Student: How can a nanobody grip a site where acidic side chains lie among leucines, so that charge and oily surface must be accommodated together? The target is the PhiH1 repressor-like protein.

Target sequence: MRKPGDWMQNPTDERILEVLNTGLELGPSTIARNIDRHRTGVSRRLSVLTDYGLAKQVDDGYYAITDLGEQYLEGELDASELDESANGH

Starting nanobody: QVQLVESGGGSVQAGGSLRLSCVASGDTDDIRQVGWFRQAPGKEREGVAALVVRRGKTYYADSVKGRFTVSLDNAKNTVYLQMNSLKPEDTALYYCAAAGAVFKNPLKPSNYQYWGQGTQVTVSA

The predicted pose of the binder on its target:
């Protein structure tokens, strides 16, 4: 069972990670289309997921899931244990 | 994938010093937090020191505060643990570990995704 943190906005965050868990490097527009969300909202959540270490920016405008993001989807990470202060401003 | 290789372990008399090194390779840009852990025979692995890569913030177990210093050389992708005033109770297998995020509890082993093989430190009375 997945263990979300209070900082997450599900189901959107989990849907983003699930699309990235196909192994593809994807941009916000492609992800948004595939999860039926607005691009702007997806872009904002990608930034947060990246700040917390569940996603990463591979190139300009492209994202991939991290090992930690995969562990979250498998229920092996408690996302409430991640420290928001990890992020740079 | 990140690979971690420790070195610098050995035998020393009480009161002595050792410096451990941990070289990281692979996807090192993914590393957000590094830590040193130790495990003595018959005991659970415990956190010794940790460092948040971006901010340089450090954390220490109470048992090593003032004696051990963790540091990072980003240019060499190398983490160090300077161990001074060593005691027999510091005898353990020491592990370098890395995490892809910063955790609230930086000395908790389950928060780390990448682990080295360990290097033995033995402190004689």
């Amino acid at each position: 069972m997945r263990k979300p943190g209070d900082w997450m906005q599900n189901p959107t965050d989990e849907r983003i990670l699930e699309v990235l868990n196909t192994g593809l490097e994807l941009g916000p527009s492609t992800i948004a289309r595939n999860i039926d969300r607005h691009r702007t909202g997806v872009s904002r959540r990608l930034s947060v997921l990246t700040d917390y270490g569940l996603a990463k920016q591979v190139d300009d405008g492209y994202y991939a899931i991290t090992d930690l993001g995969e562990q979250y989807l498998e229920g092996e990470l408690d996302a409430s244990e991640l420290d928001e202060s990890a992020n740079g401003h | 994938q990140v690979q971690l290789v420790e070195s610098g372990g050995g035998s020393v008399q009480a009161g002595g010093s050792l410096r451990l090194s941990c070289v990281a390779s692979g996807d090192t840009d993914d590393i957000r937090q590094v830590g040193w852990f130790r495990q003595a025979p018959g005991k659970e692995r415990e956190g010794v020191a940790a460092l948040v890569v971006r901010r340089g913030k450090t954390y220490y177990a109470d048992s090593v505060k003032g004696r051990f210093t963790v540091s990072l050389d980003n240019a060499k992708n190398t983490v160090y643990l300077q161990m001074n005033s060593l005691k027999p109770e510091d005898t353990a297998l020491y592990y370098c570990a890395a995490a892809g995020a910063v955790f609230k509890n930086p000395l908790k082993p389950s928060n780390y995704q990448y682990w080295g093989q360990g290097t033995q430190v033995t402190v004689s009375a």

Tutor: Each side chain has to repay the cost of shedding water. All structures and binding effects here are computed, with no experimental measurements behind them. Residues are numbered sequentially along each chain, not by an antibody scheme.

Student: What does K104N do in the binder's CDR3?

Tutor: It is predicted to impair binding. Lysine lies against target E81, L82 and D83 and hydrogen-bonds to the S80 backbone. Asparagine, probably too short to do the same, keeps only the backbone-to-backbone bond with E81.

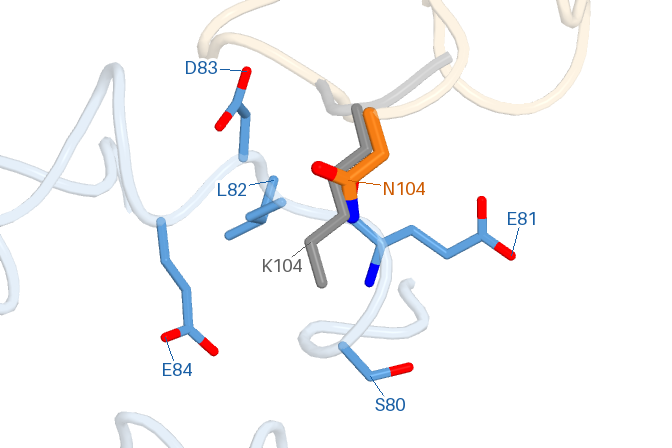
K104N beside target S80 to E84, with the old side chain gray, the new one orange and target residues blue. Each close-up shows one of several predicted models, with close polar atoms joined by dashes; only those that persist from model to model count as bonds in the text.

Student: And its neighbor, F103R?

Tutor: This mutant is predicted to bind far more weakly. Phenylalanine nestles against target L77, E81 and L82. Arginine cannot be placed reliably, so its contacts are unknown, though a charge plausibly suits those leucines poorly.

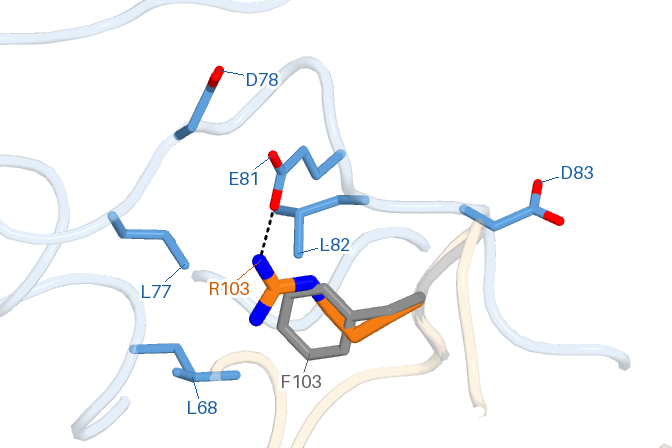
F103R near target L77, E81 and L82.

Student: What about K104R?

Tutor: Weaker binding is predicted, so the starting design remains the current lead. Arginine keeps the hydrogen bonds to target S80 and E81, and binder V102 gains one to target N87. Packing against target L82 is lost, which may be the cost here.

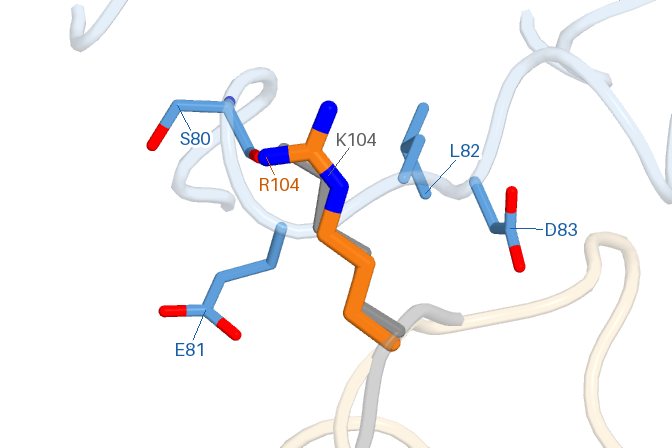
K104R beside target S80 to D83.

Student: How does G100L fare, also in CDR3?

Tutor: It is predicted to improve binding greatly and becomes the current lead. Glycine only grazes target G53, whereas leucine rests against target L68, probably burying oily surface. Binder V102 and Q113 also gain hydrogen bonds to target N87 and Q71, respectively.

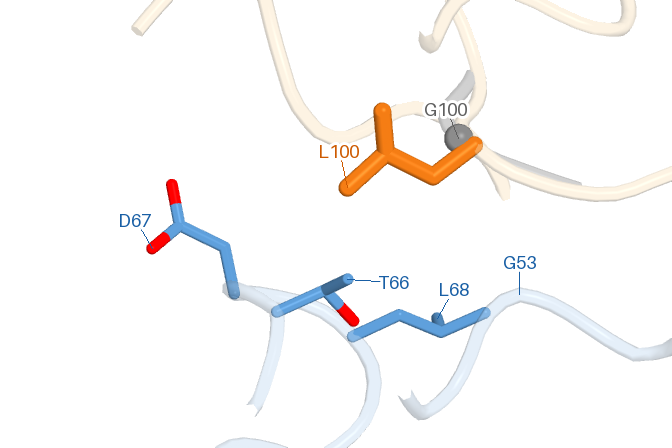
G100L with target G53, T66, D67 and L68.

Student: What happens with D30I in CDR1?

Tutor: The mutant is predicted to bind more tightly, making D30I+G100L the current lead. Isoleucine gives up aspartate's salt bridge to target K56 but still lies against that lysine, and binder D27 takes over the bridge. Binder A101 gains contact with target L82, while binder R32 loses its bond to target T50. The benefit may come from adding nonpolar surface while keeping a charge pair.

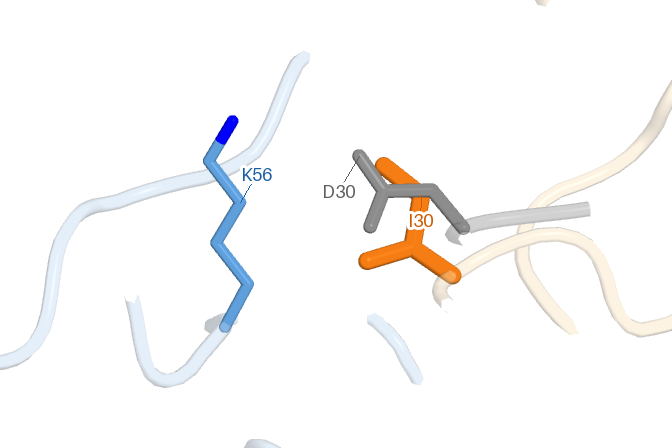
D30I beside target K56.

Student: Suppose we make L100R?

Tutor: That is predicted to impair binding severely. Arginine contacts target T66 and L68 and forms a salt bridge with D67, but brings positive charge near target K56. Binder D27 and I30 both lose hold of K56, suggesting that repulsion and disruption outweigh the new bridge.

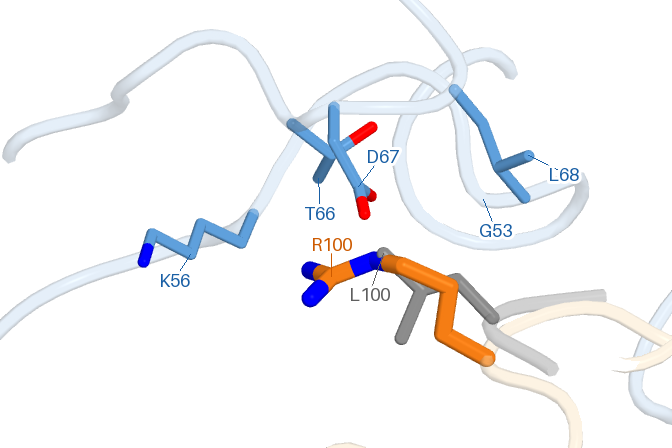
L100R among target K56, T66, D67 and L68.

Student: What does K104Y do?

Tutor: Much weaker binding is predicted. No dependable pose emerges for tyrosine, so contacts cannot explain the result. Losing a flexible, positive side chain beside target E81 and D83 is one possible cause.

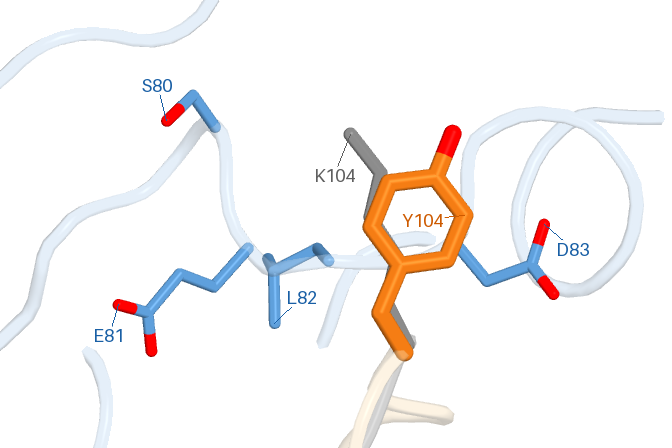
K104Y laid onto the earlier design's pose, beside target S80 to D83.

Student: And F103L?

Tutor: It is predicted to impair binding sharply. Leucine no longer reaches target L77 and merely brushes E81, L82 and D83, while binder I30, A101 and V102 each lose a packing contact. Being hydrophobic is apparently not enough here.

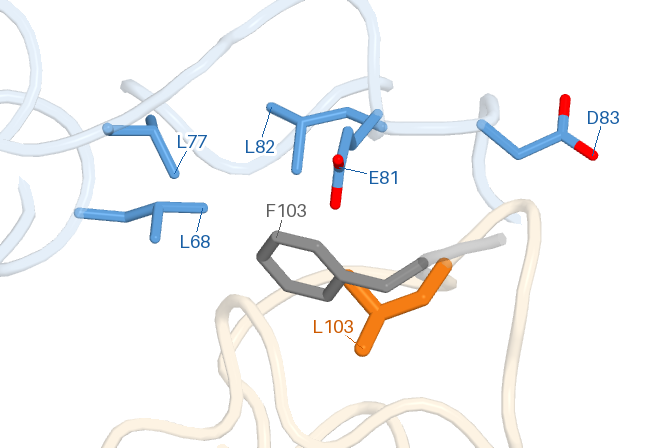
F103L near target L77, E81, L82 and D83.

Student: What about R54I in CDR2?

Tutor: Predicted binding is essentially unchanged, and R54 stays. In the current lead, arginine only skims target H89, and isoleucine finds no lasting partner, so little seems to be at stake.

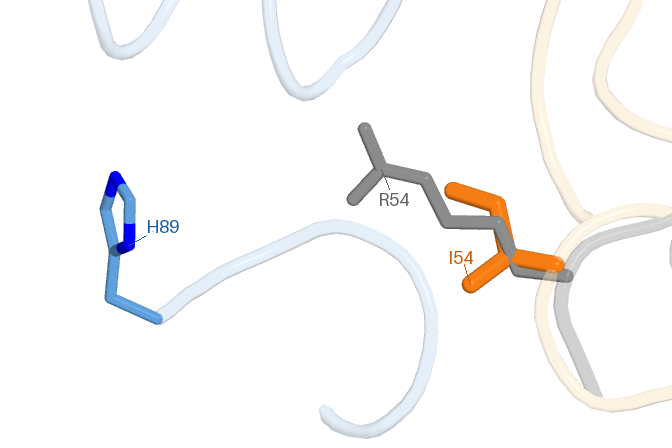
R54I near target H89.

Student: How does K104R behave in the current lead?

Tutor: This time predicted binding holds about level, and lysine is kept. Arginine again preserves the bonds to target S80 and E81 and loses the L82 contact, while binder R32 regains its bond to target T50. The contacts do not clearly explain why the same mutation fares differently in the two backgrounds.

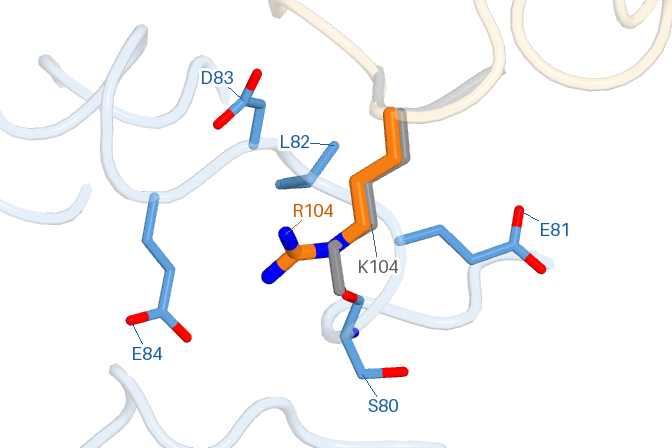
K104R beside target S80 to E84.

Student: What follows from Q113A, late in CDR3?

Tutor: The mutant is predicted to bind much more weakly. Glutamine lies against target L68 and hydrogen-bonds to Q71, and alanine does neither. Binder L100 also loses L68, and binder D27 and I30 lose target K56. Although binder V102 gains contacts, glutamine seems to help seat the wider interface.

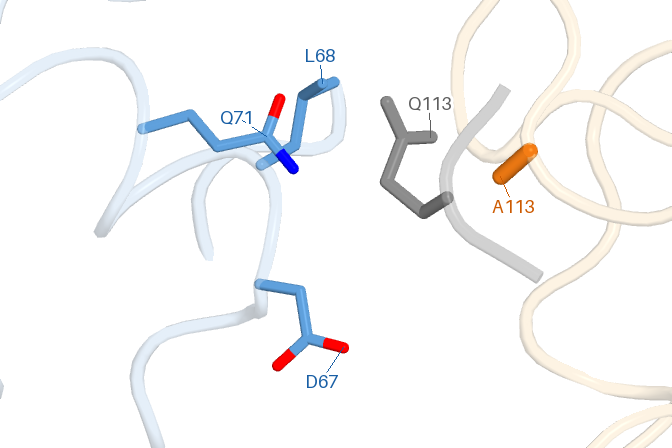
Q113A with target D67, L68 and Q71.

Student: And A101S, in the same loop?

Tutor: It is predicted to improve binding and joins the current lead. Serine keeps alanine's contact with target L82 and adds hydrogen bonds to target N87 and the Y52 backbone. Its small hydroxyl probably satisfies polar partners without crowding them. Binder V102 also settles against target D83.

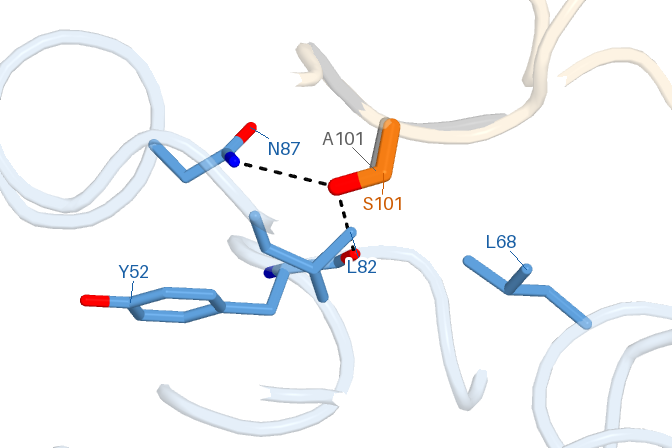
A101S among target Y52, L82 and N87.

Student: How about F103M?

Tutor: Far weaker binding is predicted. Methionine retains target L82 but loses L77 and E81. As with leucine, a nonaromatic chain seems unable to replace the broad, flat ring.

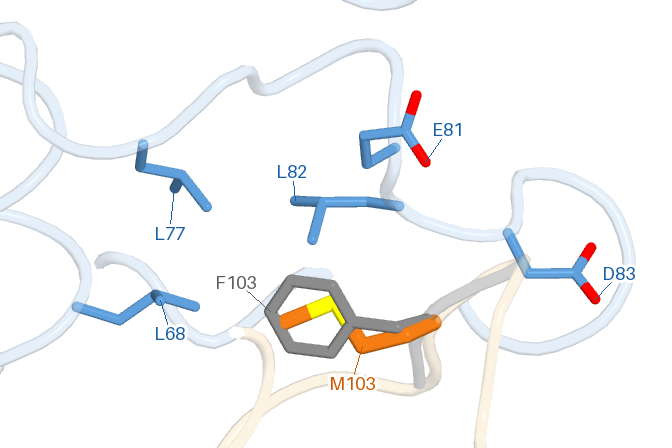
F103M near target L77, E81 and L82.

Student: What does I30L do in CDR1?

Tutor: It makes no appreciable difference to predicted binding, so I30 stays. Both isomers rest against target K56, suggesting that the branching pattern matters little.

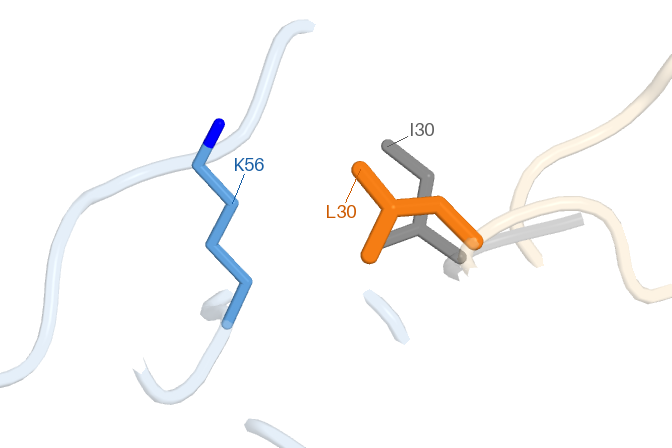
I30L beside target K56.

Student: And nearby R32S?

Tutor: This mutation is predicted to impair binding greatly. Arginine hydrogen-bonds to the backbone of target D51, while serine makes no persistent contact. Binder S101 and V102 also lose their bonds to target N87, so the long side chain may help organize the CDR3 contacts.

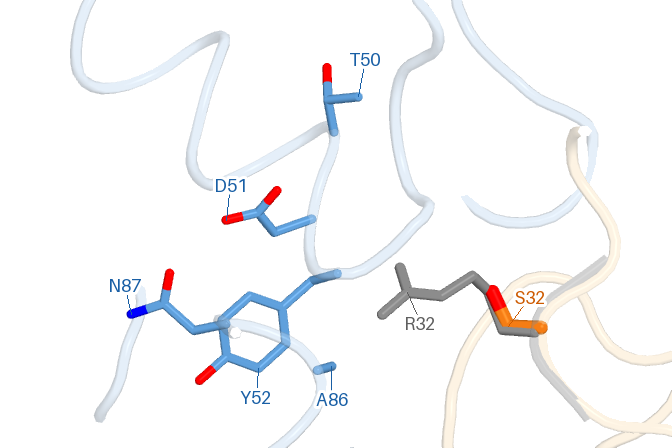
R32S with target T50, D51, Y52 and N87.

Student: What happens with V102Q in CDR3?

Tutor: The mutant is predicted to bind more weakly. Its backbone still bonds to target D83 and N87, but glutamine fits against only A86, where valine meets all three. The compact, branched shape probably fills this spot better.

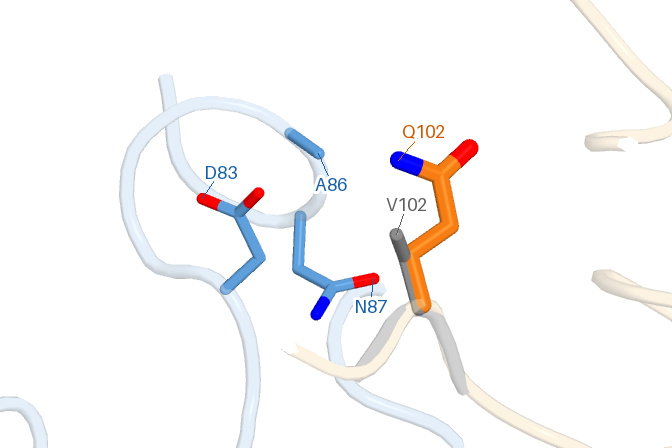
V102Q with target D83, A86 and N87.

Student: Which design comes out best overall?

Tutor: D30I+G100L+A101S is predicted to bind far more tightly than the start, and its interface is modelled with confidence.

Its sequence: QVQLVESGGGSVQAGGSLRLSCVASGDTDIIRQVGWFRQAPGKEREGVAALVVRRGKTYYADSVKGRFTVSLDNAKNTVYLQMNSLKPEDTALYYCAAALSVFKNPLKPSNYQYWGQGTQVTVSA

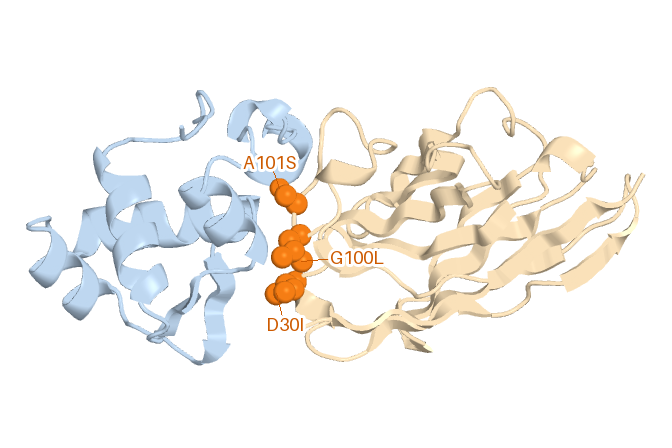
The final complex, with the target pale blue, the binder pale orange and the side chains of D30I+G100L+A101S as orange spheres.

Student: So what does this target want from a binder?

Tutor: The predictions favor an interface carried mainly by CDR3. Its nonpolar anchors are the F103 ring against target L77 and L82, and L100 against target L68. Between them, a small hydroxyl suits position 101 and compact valine suits 102. Position 104 prefers a long, positive side chain along target E81 and D83, with lysine the safer choice. Binder Q113 and Y114 hydrogen-bond to target Q71 and D67, though Y114 is untested by mutation.

In CDR1, the predictions favor R32 reaching the target D51 backbone, and isoleucine or leucine at 30 against target K56, with binder D27 supplying the salt bridge. They disfavor replacing F103 with a nonaromatic residue, shortening R32, K104 or Q113, placing tyrosine at 104 or glutamine at 102, and putting positive charge at 100, close to target K56.